# Side-chain replacements in an antibody Fv against YjbR

The target is the YjbR protein from Sphingomonadales.

Target sequence: MKDWAAVADYALSLPETEASTSYGQPAIKTRGKMFVSTGHVDGSFHVRSPHDEKAVLIATDPDSFWQTAHYETWPGLLVRYGTHDPERVACVIARAWWDQASARQRKAYGDRP

Starting Fv, numbered sequentially along its heavy (H:) and light (L:) chains: VH: QVQLQESGPGLVAPSQSLSITCTVSGFSLTLYAVNWVRQPPGKGLEWLGMINVRGETNYNSALKSRLSISKDNSKSQVFLKMNSLHTDDTARYYCARVGYLALGYWGQGTTLTVSS VL: DIVLTQSPASLSASVGETVTITCRASGNVLDILAWYQQKQGKSPQLLVYYASNLADGVPSRFSGSGSGTQYSLKINSLQPDDFGSYYCQHVTGRAATFGGGTKLEIK

All structures and binding effects here come from computation, and none has been measured.

## Mutant 1

Q: H:p.Glu56Gln and H:p.Gly99Asn enter the parent, the best design so far. H:Glu56 grazes target Pro15, and H:Gly99 grazes target Asp9. Would dropping this mutant mean missing a better binder?

A: No, predicted binding declines sharply, and no reliable complex emerges. Asparagine may crowd a spot suited to glycine, though the lost charge could also matter. The parent stays.

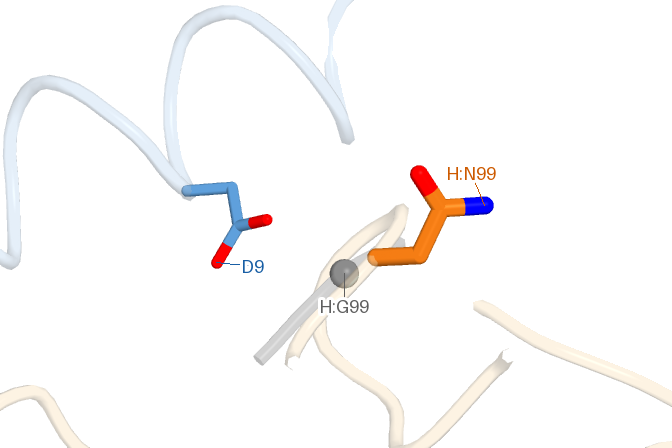
H:p.Gly99Asn beside target Asp9, with the old side chain gray, the new one orange and target residues blue. Throughout, dashed lines are the polar contacts of just the one model drawn; a bond that most other predictions lack is treated as absent in the text.

## Mutant 2

Q: Say we engineer H:p.Glu56Asp and L:p.Tyr49Met. H:Glu56 brushes target Pro15, while framework residue L:Tyr49 hydrogen-bonds to target Asp3 and rests on Ala5. Gain, loss, or no real change?

A: A large predicted loss, without a trustworthy pose. Methionine lacks tyrosine's hydroxyl and aspartate has less reach than glutamate, so either could be responsible. Neither is kept.

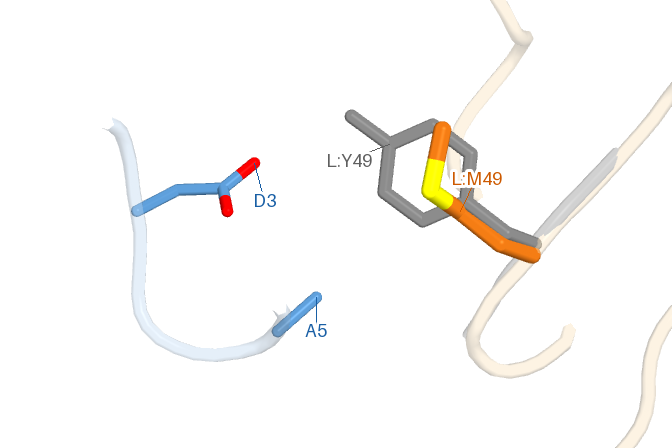
L:p.Tyr49Met near target Asp3 and Ala5, overlaid on the parent's pose.

## Mutant 3

Q: H:Tyr100 lightly touches target Ala5 and Asp9, and L:Asp56 just reaches target Lys2. Is H:p.Tyr100Gly with L:p.Asp56Trp harmful or helpful?

A: Very harmful, the prediction suggests, and the Fv's placement becomes uncertain. Glycine may loosen CDR-H3, while tryptophan removes a negative charge near a lysine. The parent is unchanged.

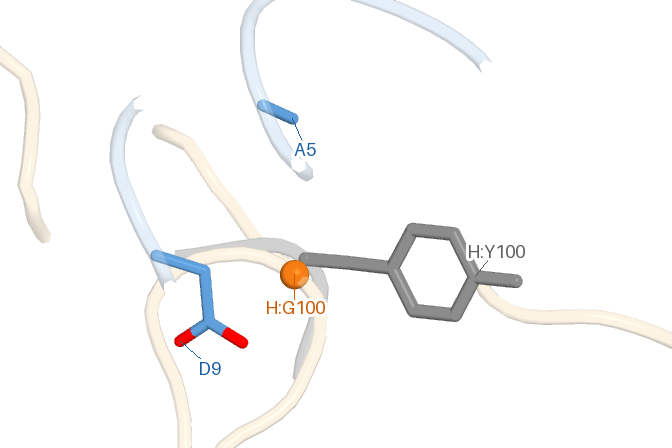
H:p.Tyr100Gly beside target Ala5 and Asp9.

## Mutant 4

Q: H:Arg54 lies against target Pro15 and Tyr109 and hydrogen-bonds to the backbone of Ala108 and Tyr109. L:Leu30 covers target Ala19 and Ser20. How do H:p.Arg54Trp and L:p.Leu30His affect the bound state?

A: Its predicted stability is about the same, so the parent stays. H:Trp54 trades the hydrogen bonds for packing on target Leu14, Pro15 and Tyr109, and L:His30 keeps leucine's partners. L:Ile32 gains contact with target Ala19, and L:Gly93 a backbone hydrogen bond with Thr17. Gains and losses may cancel.

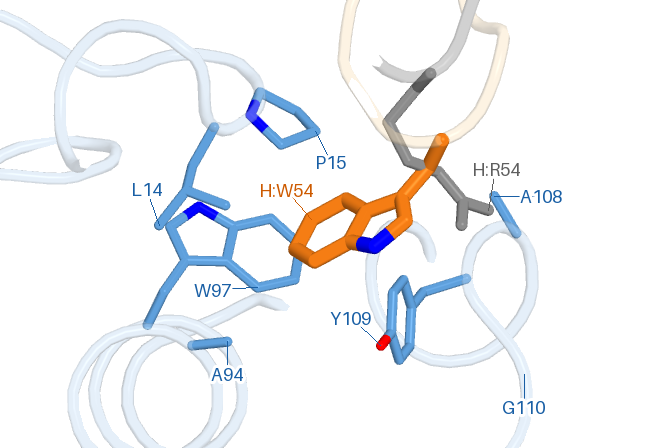
H:p.Arg54Trp among target Leu14, Pro15, Ala108 and Tyr109.

## Mutant 5

Q: H:Arg54 contacts target Pro15 and Tyr109 and bonds to the backbone of Ala108 and Tyr109, while H:Tyr100 skims target Ala5 and Asp9. Do H:p.Arg54Ala and H:p.Tyr100Gln weaken or strengthen the grip?

A: They strengthen the predicted grip greatly, and this mutant becomes the parent. H:Ala54 sits on target Pro15, and the backbone of H:Gln100 hydrogen-bonds to target Asp9. CDR-H3 may now fit the target helix better, although neither replacement can be credited alone. Together with mutant 4, this suggests arginine's hydrogen bonds are dispensable.

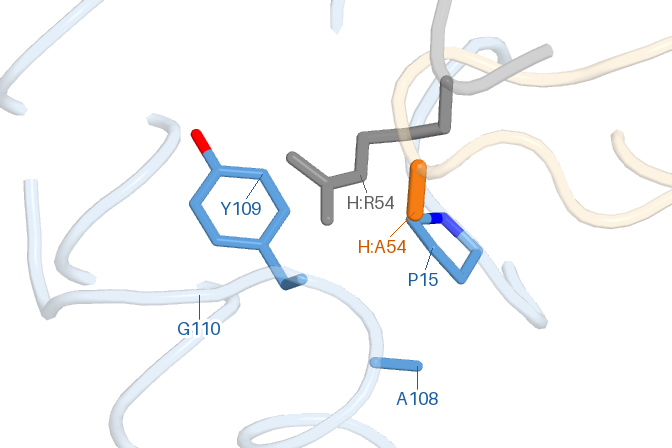
H:p.Arg54Ala near target Pro15, Ala108 and Tyr109.

## Mutant 6

Q: H:Leu31 leans on target Tyr10, and H:Gln100 bonds through its backbone to target Asp9. Do H:p.Leu31Met and H:p.Gln100Gly damage the interface?

A: Yes, binding is expected to suffer badly, and no dependable pose remains. Methionine preserves hydrophobic character, so suspicion falls on glycine, shared with mutant 3. Even a backbone bond may need a side chain to steady the loop. The parent stands.

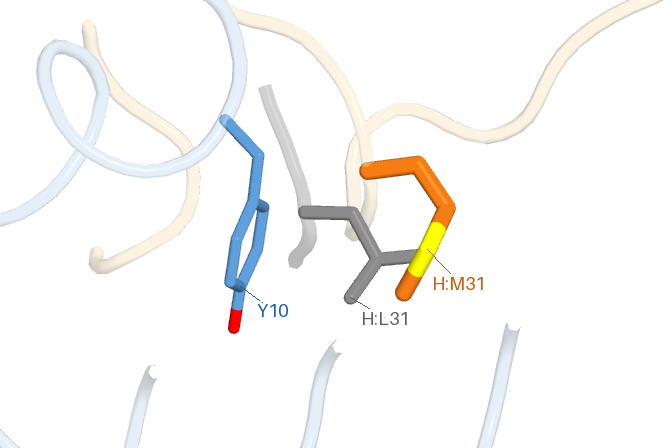
H:p.Leu31Met beside target Tyr10, overlaid on the parent's pose.

## Mutant 7

Q: H:Tyr32 packs against target Asp9 and Tyr10. H:Leu101 covers target Ala5 and Ala8, its backbone bonding to Asp9. Would dropping the mutant with H:p.Tyr32Gly and H:p.Leu101Phe mean missing a better binder?

A: No, drop it; computed binding falls steeply, with no convincing complex. Glycine removes a ring from the target helix, and phenylalanine may be too bulky against its small alanines.

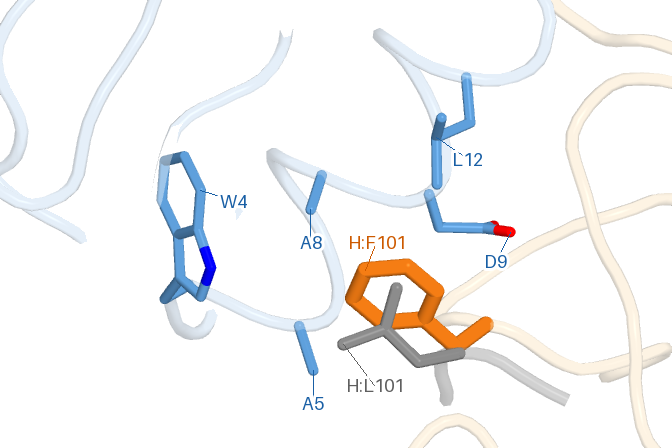
H:p.Leu101Phe near target Ala5, Ala8 and Asp9.

## Mutant 8

Q: Say we introduce L:p.Leu30Ser and L:p.Thr92Met. L:Leu30 rests on target Ala19 and Ser20, while L:Thr92 has no lasting target contact. Gain, loss, or no real change?

A: A heavy predicted loss, leaving the pose unresolved and the parent in place. Serine may be too small to cover this target strand as leucine and histidine do, or methionine may disturb CDR-L3.

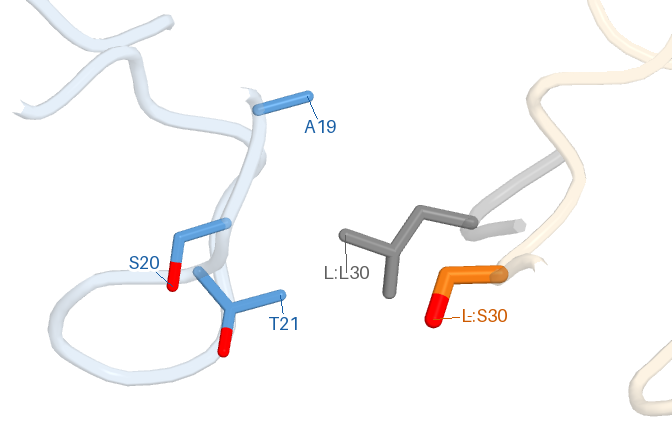
L:p.Leu30Ser near target Ala19 and Ser20, overlaid on the parent's pose.

## Mutant 9

Q: H:Val53 nestles against target Ser13, Leu14 and Tyr109, sharing a backbone hydrogen bond with Ser13. L:Gly93 grazes target Leu12 and Thr17. Is H:p.Val53Asp with L:p.Gly93Gln harmful or helpful?

A: Very harmful, apparently, and the model finds no secure pose. Burying aspartate in a largely hydrophobic patch is probably costly, and glutamine may restrict CDR-L3. Both are set aside.

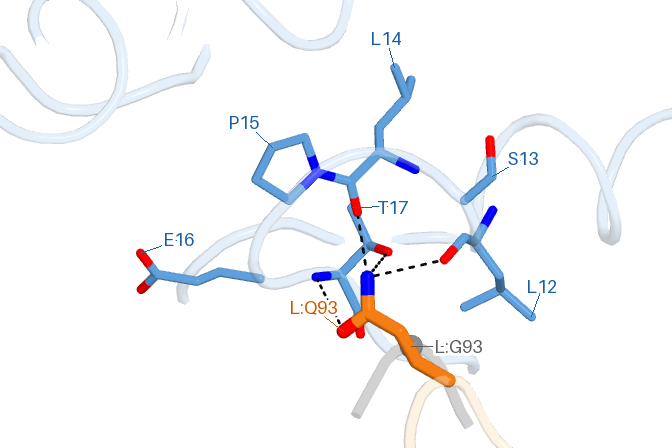
L:p.Gly93Gln near target Leu12 and Thr17.

## Mutant 10

Q: L:Tyr50 lies against target Trp4, and L:Gly93 brushes target Leu12 and Thr17. How do L:p.Tyr50Asn and L:p.Gly93Lys affect the bound state?

A: It is predicted to be strongly destabilised, with no credible pose. Asparagine gives up aromatic packing, and lysine takes away glycine's backbone freedom; either might explain the decline. The parent stays.

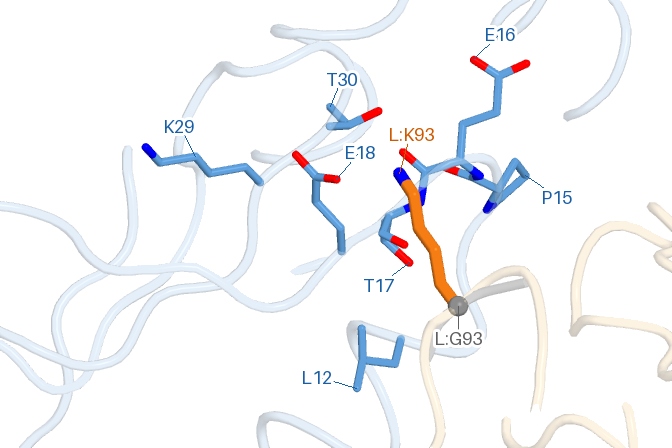
L:p.Gly93Lys near target Leu12, Glu16 and Thr17, overlaid on the parent's pose.

## Mutant 11

Q: H:Gln100 and H:Leu101 both bond through their backbones to target Asp9, and the leucine covers Ala5 and Ala8. Do H:p.Gln100His and H:p.Leu101Arg weaken or strengthen the grip?

A: They greatly weaken the predicted grip, leaving no reliable pose, and are discarded. Despite acidic residues nearby, long, charged arginine probably suits the alanine patch poorly. Histidine's share is unknown.

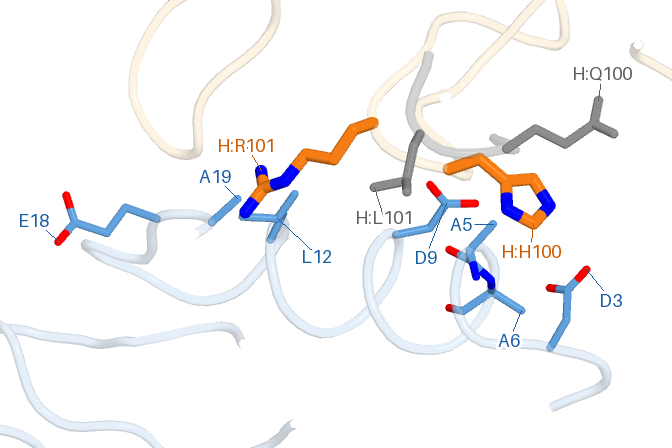
H:p.Leu101Arg and H:p.Gln100His near target Ala5 and Asp9, overlaid on the parent's pose.

## Mutant 12

Q: H:Leu31 contacts target Tyr10, and L:Ile32 only skims target Ala19. Do H:p.Leu31Met and L:p.Ile32Tyr damage the interface?

A: No, predicted binding benefits, and this becomes the parent. H:Met31 reaches target Ala90 as well as Tyr10. L:Tyr32 covers target Ala19 and Ser20 and hydrogen-bonds to the Ser20 backbone, plausibly because a ring with a hydroxyl suits an exposed strand. L:Tyr50 moves from target Trp4 to Pro26, L:Leu30 leaves Ala19, and L:Gly93 gains a backbone bond with Thr17. The credit cannot be divided, but methionine's presence here points further to glycine as mutant 6's problem.

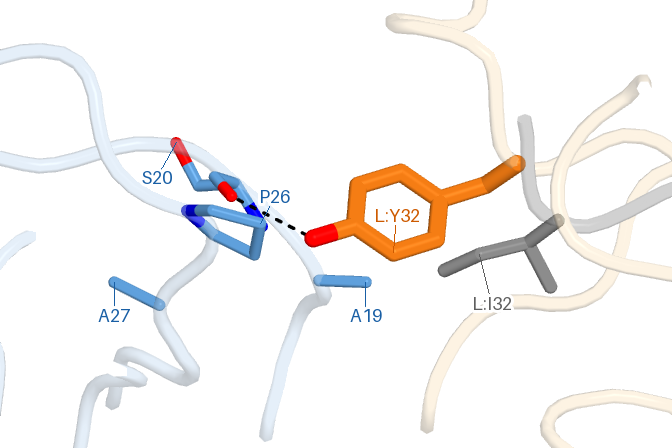
L:p.Ile32Tyr beside target Ala19, Ser20 and Pro26.

## Mutant 13

Q: H:Ala33 sits against target Ser13 and bonds to it through its backbone, while L:Leu30 touches target Ser20. Would dropping the mutant with H:p.Ala33Val and L:p.Leu30Tyr mean missing a better binder?

A: No, drop it; predicted binding declines sharply. The Fv shifts, with H:Val33 only grazing target Ser13 and L:Tyr30 resting on Ala19. H:Met31 loses target Tyr10, and H:Tyr32 loses Asp9 and Tyr10. New contacts (H:Asn52 with the target Ser13 backbone, H:Leu101 with Asp9, L:Tyr32 with Trp4) apparently cannot compensate. Added bulk at either site may push CDR-H1 off the helix.

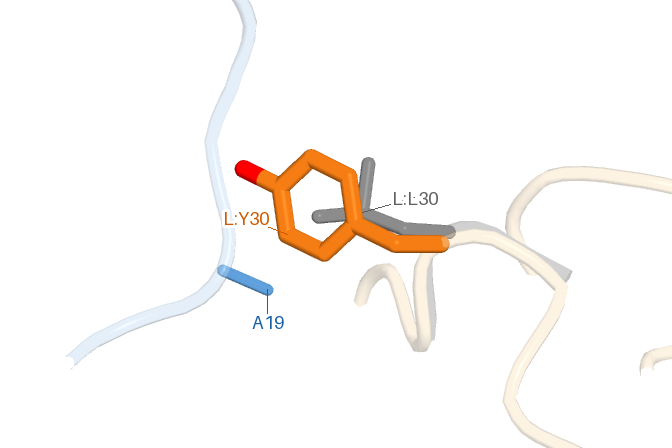
L:p.Leu30Tyr near target Ala19, with the parent overlaid on the new pose.

## Mutant 14

Q: Say we make H:p.Gly99Lys and L:p.Gly93Tyr. H:Gly99 grazes target Asp9, and L:Gly93 shares a backbone hydrogen bond with target Thr17. Gain, loss, or no real change?

A: A large computed loss, with no settled pose, so the parent stays. Lysine might seem to complement Asp9 but, like asparagine in mutant 1, may lack room. Tyrosine could add to the cost.

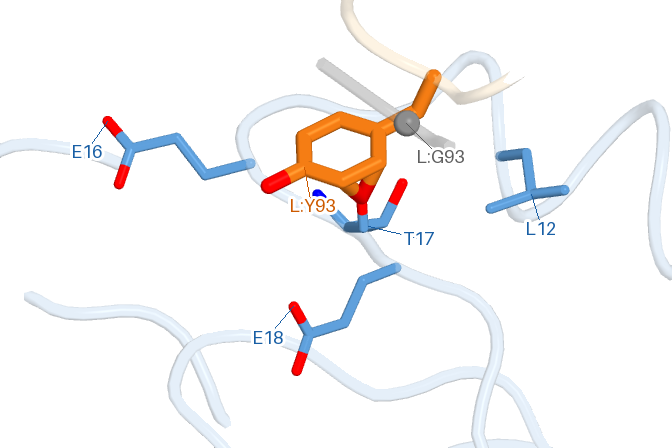
L:p.Gly93Tyr near target Glu16, Thr17 and Glu18.

## Mutant 15

Q: H:Leu101 covers target Ala5 and Ala8 and bonds through its backbone to Asp9, while the L:Gly93 backbone pairs with target Thr17. Is H:p.Leu101Phe with L:p.Gly93Ser harmful or helpful?

A: Very harmful in the prediction, which yields no trustworthy complex. Phenylalanine, shared with mutant 7, may again crowd the helix, though even small serine could constrain CDR-L3. Neither is kept.

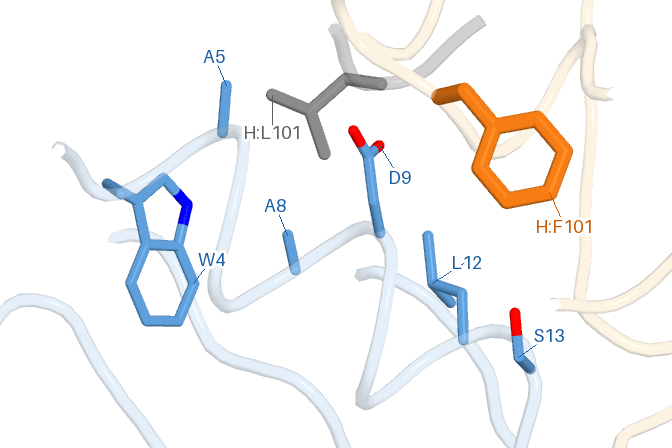
H:p.Leu101Phe near target Ala5, Ala8 and Asp9, overlaid on the parent's pose.

## Mutant 16

Q: H:Val53 touches target Ser13 and Leu14, with a backbone hydrogen bond to Ser13. L:Asp31 has no persistent target contact. How do H:p.Val53Leu and L:p.Asp31Asn affect the bound state?

A: It is predicted to be stabilised, making this the new parent. H:Leu53 keeps valine's contacts and adds target Tyr10, while L:Asn31 still makes no steady contact. H:Ala54 loses a contact with target Tyr109, and L:Gly93 its bond with Thr17. Fuller hydrophobic packing is the likelier explanation, though removing a charge could help indirectly.

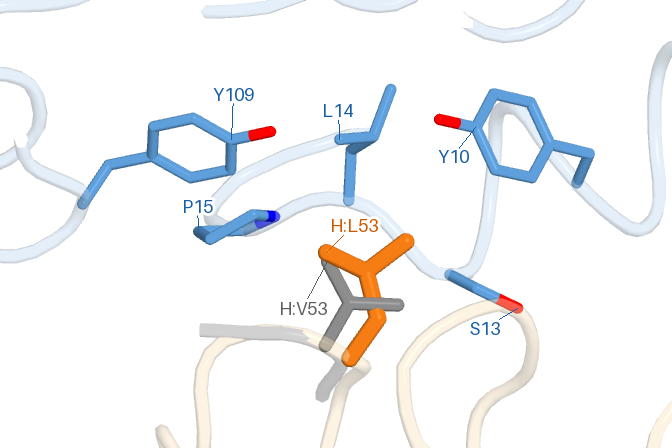
H:p.Val53Leu among target Tyr10, Ser13 and Leu14.

## Mutant 17

Q: L:Gly93 skims target Leu12, Thr17, Glu18 and Ala19, and L:Arg94 brushes target Glu16 and Thr17. Do L:p.Gly93Tyr and L:p.Arg94His weaken or strengthen the grip?

A: They weaken the predicted grip, so the parent stays. L:Tyr93 does fit, packing against target Glu16, Thr17 and Glu18 and forming a backbone bond with Thr17. However, L:His94 makes no lasting contact, and H:Leu101 loses target Ala5. That loss, or the missing positive charge near Glu16, may outweigh the added packing.

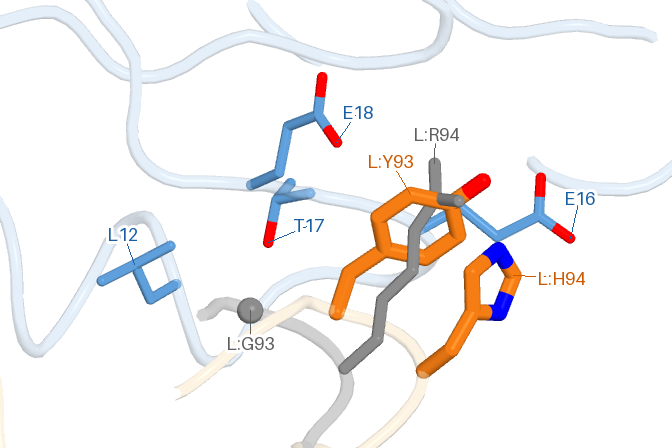
L:p.Gly93Tyr and L:p.Arg94His near target Glu16, Thr17 and Glu18.

## What the predictions favor

Mutant 16 is the best design overall, with a confidently modelled interface and far better predicted binding than the start. It carries H:p.Leu31Met, H:p.Val53Leu, H:p.Arg54Ala, H:p.Tyr100Gln, L:p.Asp31Asn and L:p.Ile32Tyr.

Final Fv: VH: QVQLQESGPGLVAPSQSLSITCTVSGFSLTMYAVNWVRQPPGKGLEWLGMINLAGETNYNSALKSRLSISKDNSKSQVFLKMNSLHTDDTARYYCARVGQLALGYWGQGTTLTVSS VL: DIVLTQSPASLSASVGETVTITCRASGNVLNYLAWYQQKQGKSPQLLVYYASNLADGVPSRFSGSGSGTQYSLKINSLQPDDFGSYYCQHVTGRAATFGGGTKLEIK

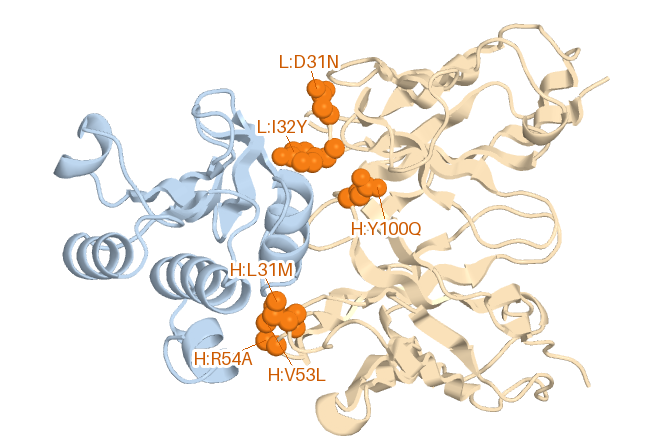
The final complex, with the target pale blue, the binder pale orange and side chains that differ from the start as orange spheres.

Because replacements come in pairs, each preference below is an inference.

The heavy chain grips the target helix bearing Ala5 to Ser13. The predictions favor medium hydrophobic side chains here: H:Leu101 on target Ala5 and Ala8, H:Met31 on Tyr10, and H:Leu53 on Tyr10, Ser13 and Leu14. The ring of H:Tyr32 covers target Asp9 and Tyr10, with H:Val98 also against Asp9. Backbone hydrogen bonds run from H:Gln100 and H:Leu101 to target Asp9, and from H:Ala33 and H:Leu53 to Ser13. Small residues appear best at H:33 and H:99, and alanine suffices at H:54, joining H:Asn52 against target Pro15.

On the light chain, the predictions favor tyrosines, with L:Tyr32 on target Ala19 and Ser20 and L:Tyr50 on Pro26. Acidic side chains meet polar partners, as L:Asp56 forms a salt bridge with target Lys2 and H:Glu56 hydrogen-bonds to Gln105.

The modelled results argue against charge at H:53 or H:101, extra bulk at H:33, H:99 or H:101, and glycine at H:32 or H:100. They also discourage giving up L:Tyr49, L:Tyr50 or L:Gly93, or placing serine or tyrosine at L:30. Above all, they disfavor new contacts that cost the heavy chain its hold on the helix.